Client: What surface does the binder cover? The target is a GIY-YIG domain-containing protein from Candidatus Pacearchaeota.

Target sequence: MAWGRKKSGSVYFLRSTRANGAKQTYTGSTTRSVSTRLGEHKKSIGTKKSWVGRGTGVRLIGSFPSKNPRKAEATIKMRRRERFGY

Starting binder: MKKEFKEFLKILYKLISKDNFRKFRRKVEKAAESSSKDIAEELENFLAAVEALIEILIYDEDAVSSSYASLKTKYSKESFEKIFELMLEVV

Computed backbone of the complex, before any changes:
Amino acid sequence: MAWGRKKSGSVYFLRSTRANGAKQTYTGSTTRSVSTRLGEHKKSIGTKKSWVGRGTGVRLIGSFPSKNPRKAEATIKMRRRERFGY
Amino acid sequence: MKKEFKEFLKILYKLISKDNFRKFRRKVEKAAESSSKDIAEELENFLAAVEALIEILIYDEDAVSSSYASLKTKYSKESFEKIFELMLEVV
């Protein structure tokens, strides 16, 4: 796998309300501010273009800085599937 | 804060266990069922935050402290104490 130039950013966790009312955690990453990315997610609510957008609401529940946010996000997503099955 | 945080971390490490976390989740859910709507929502949000802290801990322990500090200011003292009690009951 070829890594391009790494760029620092953040990993963040959202509590998403799904269309059926259930709550699920979404893990994402960004090289911009978390608040900027959260705003994009909130604007996407009600669209069918993304996993978050197919929900009805989101709340930021946590974040941390990372020197390689894409890799950190992928690692965390993999571990969550192992722990919770999704 | 150092001692309190270290104790919290020790317990958080034990919640990495799938069995321990399932027991913890169930206890929080039961507490929420017997609480007012506002308290139940706060407890459920706090549960999701503990889940996130576990993922942060597994990835990079050093990143946990800032999220823990934010957590203490975001939730009521009562909710924090309740969640911590439930964590201790499991481990």
């Amino acid at each position: 796998m070829a890594w391009g130039r790494k760029k620092s950013g953040s990993v963040y966790f959202l509590r998403s309300t799904r269309a059926n009312g259930a709550k699920q955690t979404y893990t994402g990453s960004t090289t911009r501010s978390v608040s900027t990315r959260l705003g994009e997610h909130k604007k996407s609510i009600g669209t069918k273009k993304s996993w978050v957008g197919r929900g009805t609401g989101v709340r930021l529940i946590g974040s941390f800085p990372s020197k390689n946010p894409r890799k950190a996000e992928a690692t965390i997503k993999m571990r969550r599937r192992e722990r919770f099955g999704y | 804060m150092k001692k309190e945080f270290k104790e919290f971390l020790k317990i958080l490490y034990k919640l990495i266990s799938k069995d321990n976390f399932r027991k913890f989740r169930r206890k929080v859910e039961k507490a929420a069922e017997s609480s007012s709507k506002d308290i139940a929502e706060e407890l459920e949000n706090f549960l999701a935050a503990v889940e996130a802290l576990i993922e942060i801990l597994i990835y990079d322990e050093d990143a946990v402290s800032s999220s823990y500090a934010s957590l203490k200011t975001k939730y009521s003292k009562e909710s924090f104490e309740k969640i911590f009690e439930l964590m201790l009951e499991v481990v």

Consultant: This 91-residue minibinder lies across several strands and the neighboring helices, mainly using its third helix. The target offers hydrophobic F13, I61, F64 and I76, bordered by R15, R59, R79, R80 and R83. All structures and binding effects here, however believable, are computed rather than measured. Each variant is compared with the reference, the best design so far. Edited positions are the binder's, and the residues they touch are the target's.

Client: Take E to N at position 41, A to G at position 48 and I to V at position 54. The originals graze R59, R15 and I61, and R83, respectively.

Consultant: The set is predicted to be harmless, but no improvement, so the reference stays. N41 hydrogen-bonds to K23, while binder E51 loses its salt bridge to R80. Gains and losses may cancel.

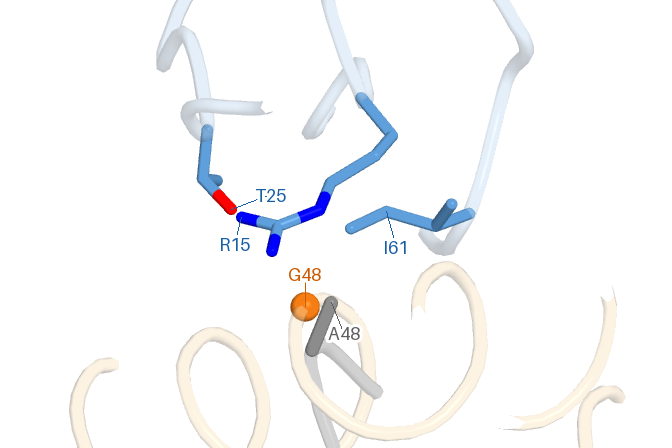
A to G at position 48 near R15, T25 and I61, with the old side chain gray, the new orange and target residues blue. These views use one predicted model apiece and draw its polar contacts as dashes; the text follows the consensus of the predictions, so the two can differ.

Client: And T to S at position 73, which has no stable target contact?

Consultant: Predicted affinity is essentially unchanged, and the reference stands. Serine makes no lasting contact either, which probably explains it.

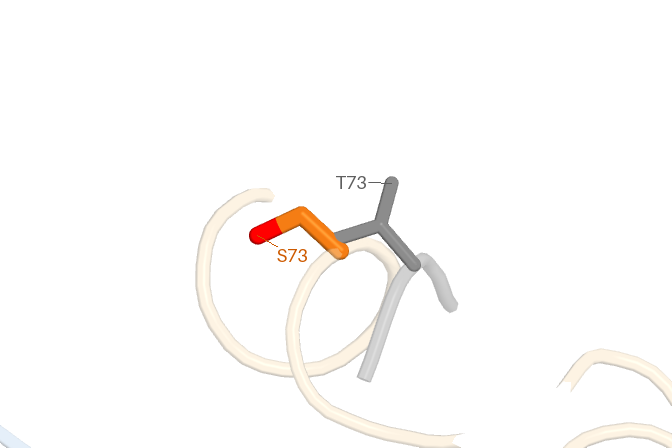
T to S at position 73, with no target residue close enough to show.

Client: What about K to Q at position 18, I to Q at position 54 and I to Y at position 58? K18 touches R83 and hydrogen-bonds to E82's backbone, I54 brushes R83, and I58 rests against R79.

Consultant: This is a poorer predicted binder. No reliable binding arrangement emerges, so contacts cannot identify the cause.

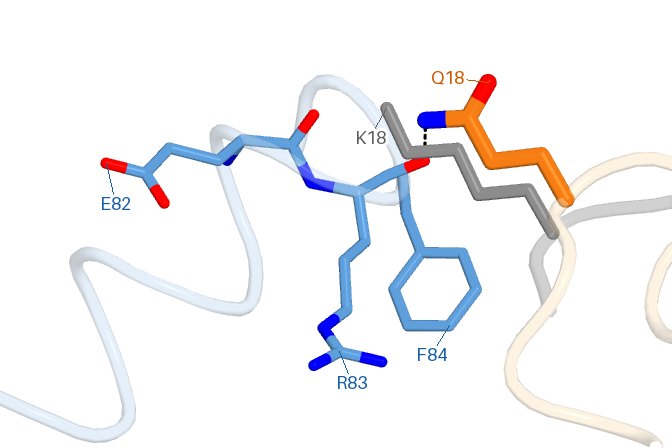
K to Q at position 18, with target E82, R83 and F84.

Client: Consider A to R at position 48, A to V at position 49 and E to R at position 55. Both alanines skim I61, and A48 also R15. E55 contacts F13, I76 and R80 and salt-bridges R83.

Consultant: Predicted affinity decreases sharply, and the binder's placement is uncertain. Two added positive charges may be repelled by the target's arginines.

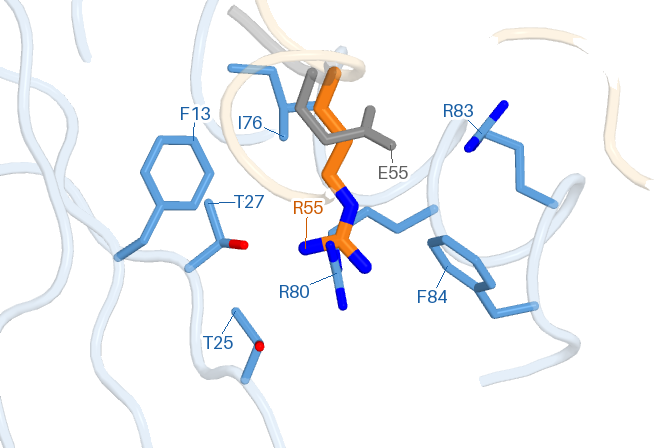
E to R at position 55, overlaid on the reference pose, with target residues including R80 and R83.

Client: Suppose we make E to F at position 41, E to K at position 55 and I to Q at position 56? That replaces the light R59 contact, the R83 bridge and packing against F13 and F64.

Consultant: Expect a much weaker binder, without a dependable pose. Charge reversal and a polar group facing aromatic rings are both plausible causes.

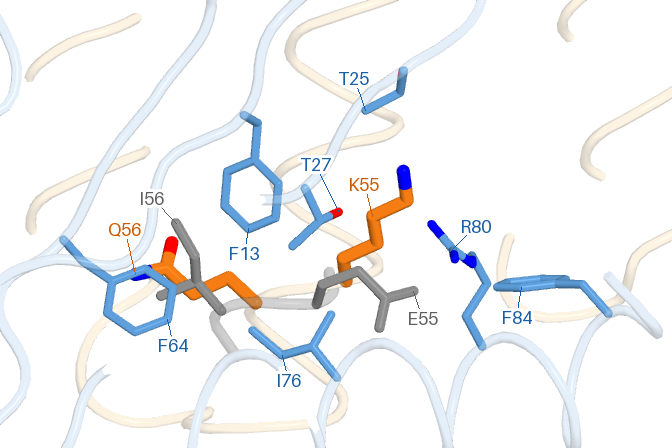
E to K at position 55 and I to Q at position 56, with target residues including F13, F64 and R80.

Client: How about E to P at position 41, E to K at position 44 and Y to F at position 59? E41 grazes R59, E44 pairs with R15, and Y59 lies against F64, A72, T75 and I76.

Consultant: These are predicted to be very harmful, leaving the docking unresolved. Proline could disrupt the helix and lysine could repel R15, so the missing tyrosine hydroxyl need not be responsible.

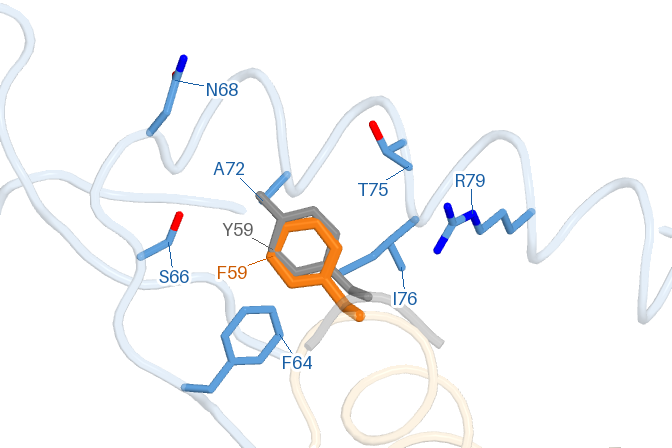
Y to F at position 59, with target residues including F64, A72, T75 and I76.

Client: Try F to E at position 21, E to Q at position 51 and Y to K at position 59. F21 meets target F84, E51 bridges to R80, and Y59 has that same patch.

Consultant: They are expected to reduce affinity greatly. No trustworthy pose appears, perhaps because two aromatic contacts and a charge pair are removed together.

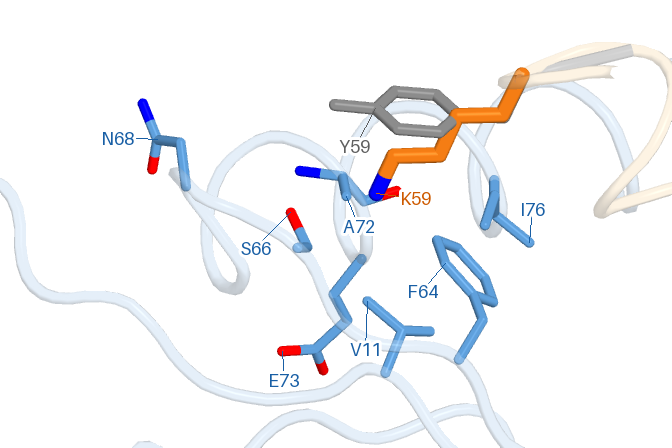
Y to K at position 59, overlaid on the reference pose, with target residues including F64, A72 and I76.

Client: And E to D at position 51, E to Q at position 55 and Y to L at position 59, where the originals hold R80, R83 and the patch around A72?

Consultant: It is a far poorer predicted binder, with no settled placement. A shorter acid, a neutral amide and a lost ring could each loosen the helix's grip, but none is isolated.

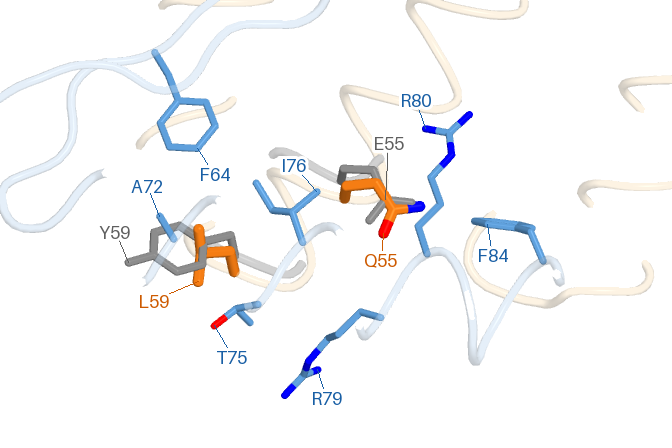
Y to L at position 59 and E to Q at position 55, with target residues including F64, I76 and R80.

Client: What does E to D at position 44 do? The glutamate salt-bridges R15.

Consultant: It is expected to enhance affinity, and becomes the reference. D44 keeps the bridge, and binder A48 now packs against R15, although binder N45 loses its hydrogen bond there. The shorter acid may draw the arginine closer.

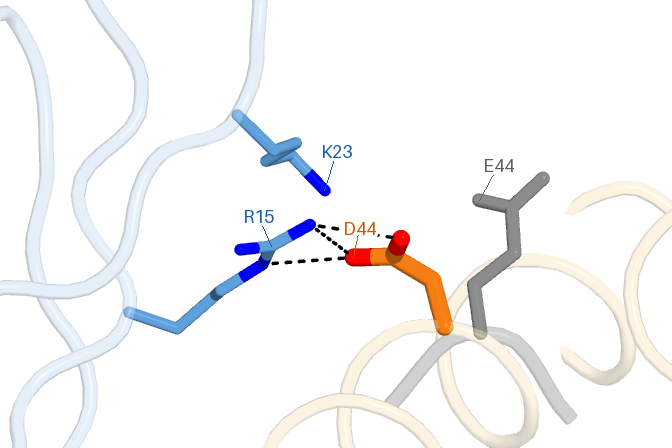
E to D at position 44, with target R15 and K23.

Client: Now N to D at position 45, A to L at position 49 and I to L at position 56. N45 skims R15, R59 and I61, A49 brushes I61, and I56 contacts F13 and F64.

Consultant: Predicted affinity increases greatly, and all three enter the reference. D45 salt-bridges R59 and touches I61, L49 reaches I61 and F64, and L56 sits against F64 and I76. Binder L53 also gains F64. Complementary charge and fuller hydrophobic coverage probably share the credit.

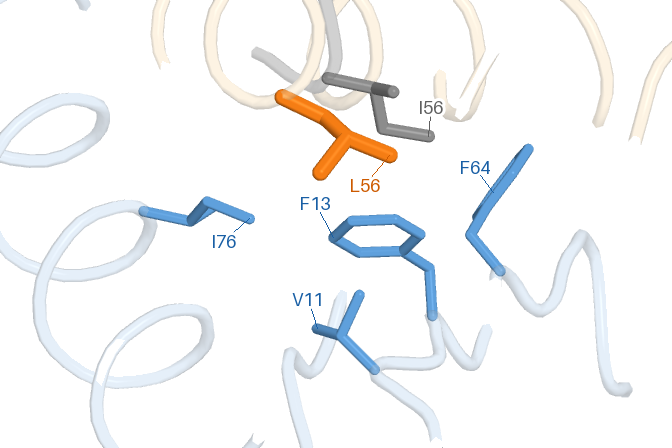
I to L at position 56, with target V11, F13, F64 and I76.

Client: What of A to V at position 63, which lightly touches F64 and P65?

Consultant: That is predicted to be harmful. Valine does pack against F64, but binder E51 and E55 lose contact with R80. The added bulk may nudge the binder, trading away more than it gains.

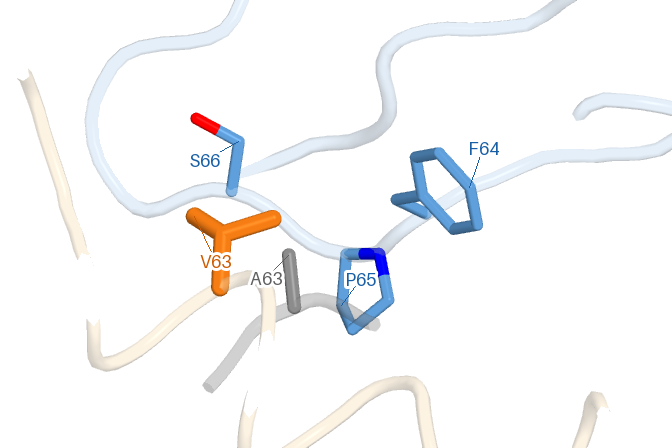
A to V at position 63, with target F64, P65 and S66.

Client: Take I to K at position 58, S to Y at position 66 and S to T at position 67. The originals lean on R79, graze P65 and contact F64, respectively.

Consultant: This is expected to be a weaker binder. Y66 covers S63, F64 and P65, but binder L49 and L53 lose F64, and K58 hardly reaches R79. Contact at the edge seems to come at the center's expense.

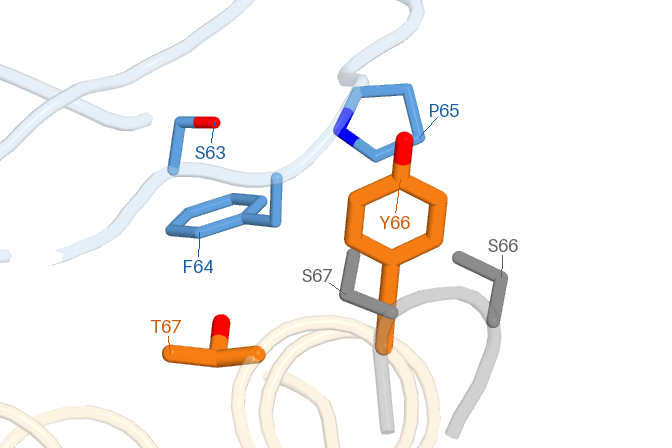
S to Y at position 66 and S to T at position 67, with target S63, F64 and P65.

Client: And L to Q at position 49, where leucine covers I61 and F64?

Consultant: Predicted affinity decreases steeply. Glutamine hydrogen-bonds to I61's backbone, the binder shifts, and its L53 leaves F64. One hydrogen bond apparently cannot replace the nonpolar packing.

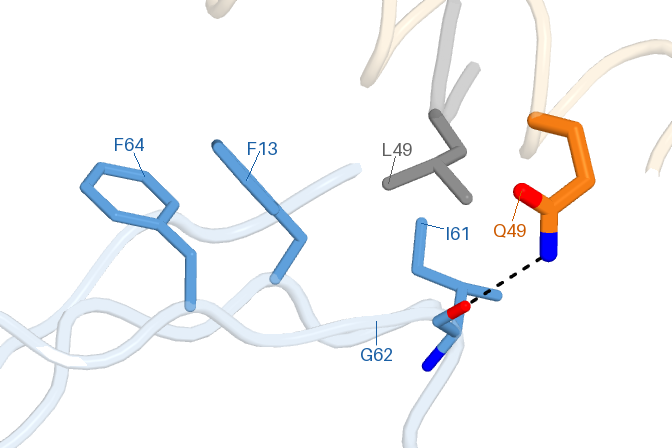
L to Q at position 49, with target F13, I61, G62 and F64.

Client: What about D to Q at position 45? The aspartate bridges to R59 and touches I61.

Consultant: The edit is expected to reduce affinity substantially. Q45 hydrogen-bonds to R59 but offers no charge, and binder L49 and L53 both lose F64. A short acid here may help seat the whole helix.

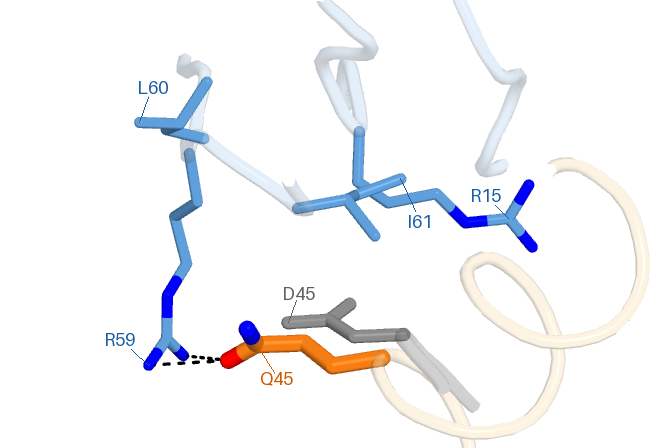
D to Q at position 45, with target R15, R59, L60 and I61.

Client: Consider I to Q at position 16, A to Q at position 52 and F to L at position 84. I16's backbone hydrogen-bonds to R83, A52 touches F13, and the binder's F84 has no persistent target contact.

Consultant: The combination is predicted to be helpful and becomes the reference. Q16 keeps the bond and adds packing on R83. Q52 contacts F13 and T25 and hydrogen-bonds to R80, while L84 stays uninvolved. Binder E51 trades R80 for Y86. The glutamines' extra reach may explain the gain, though neither is tested alone.

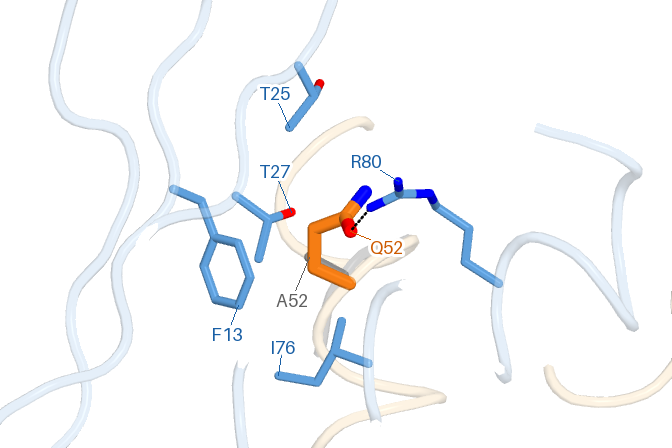
A to Q at position 52, with target F13, T25, T27, I76 and R80.

Client: Now D to E at position 45, L to V at position 53 and I to A at position 54. D45 touches R15 and I61 and bridges to R59, L53 meets F64, and I54 meets target F84.

Consultant: That makes a much poorer predicted binder. E45 keeps the bridge and V53 keeps F64, but A54 loses contact, and binder K74 and Y75 lose hydrogen bonds to the backbone of L60 and I61. A longer acid and smaller hydrophobic residues may spoil the fit together.

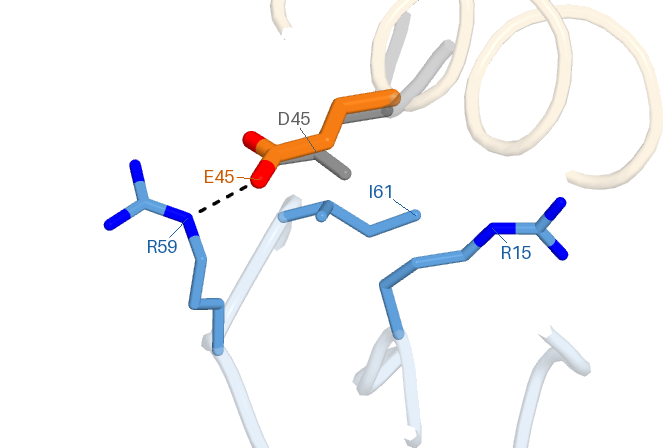
D to E at position 45, with target R15, R59 and I61.

Client: And L to V at position 49, E to F at position 51 and Y to T at position 59? L49 covers F13, I61 and F64. E51 touches target F84 and hydrogen-bonds to Y86, and Y59 spans K71, A72 and T75.

Consultant: Predicted affinity decreases markedly. V49 keeps its partners, but F51 packs against R80, F84 and Y86 without the hydrogen bond, and T59 retains only T75. Those losses probably outweigh the new packing.

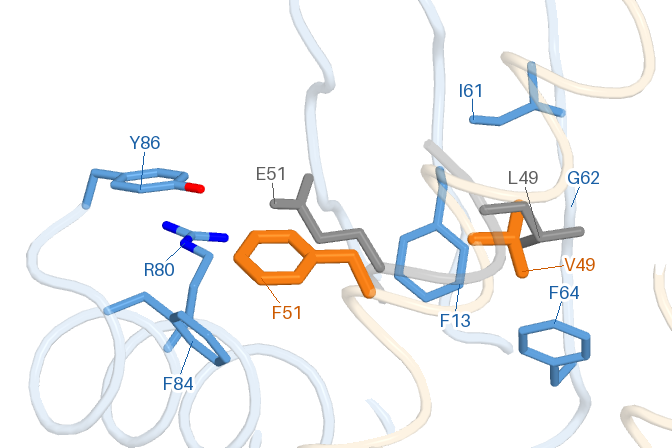
L to V at position 49 and E to F at position 51, with target residues including F13, F64, F84 and Y86.

Client: Which design comes out best?

Consultant: The current reference, expected to be a far stronger binder than the start, with a confidently modelled interface. It carries Q16, D44, D45, L49, Q52, L56 and L84.

Final sequence: MKKEFKEFLKILYKLQSKDNFRKFRRKVEKAAESSSKDIAEELDDFLALVEQLIELLIYDEDAVSSSYASLKTKYSKESFEKILELMLEVV

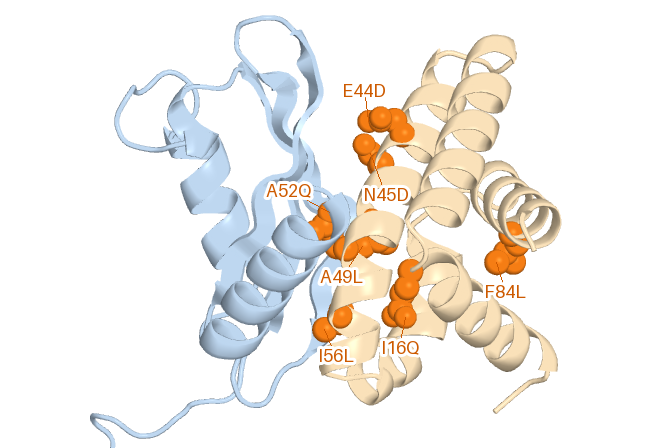
The final complex, with the target pale blue, the binder pale orange and side chains differing from the start as orange spheres.

Client: So what does this target want from a binder?

Consultant: The predictions favor a helix with hydrophobic side chains in the middle and acids alongside. Binder L49, L53 and L56 cover the target's F13, I61, F64 and I76, while short acids at binder positions 44 and 45 pair with R15 and R59. Single edits support positions 44, 45 and 49 most directly.

Combined edits suggest keeping binder E55 for R83, E51 for Y86, Q52 for R80 and the large Y59 against the target's helix. The predictions argue against positive charges facing the arginines, neutralizing position 45, a polar residue at 49, and extra bulk around 63 and 66 that may unsettle the central contacts.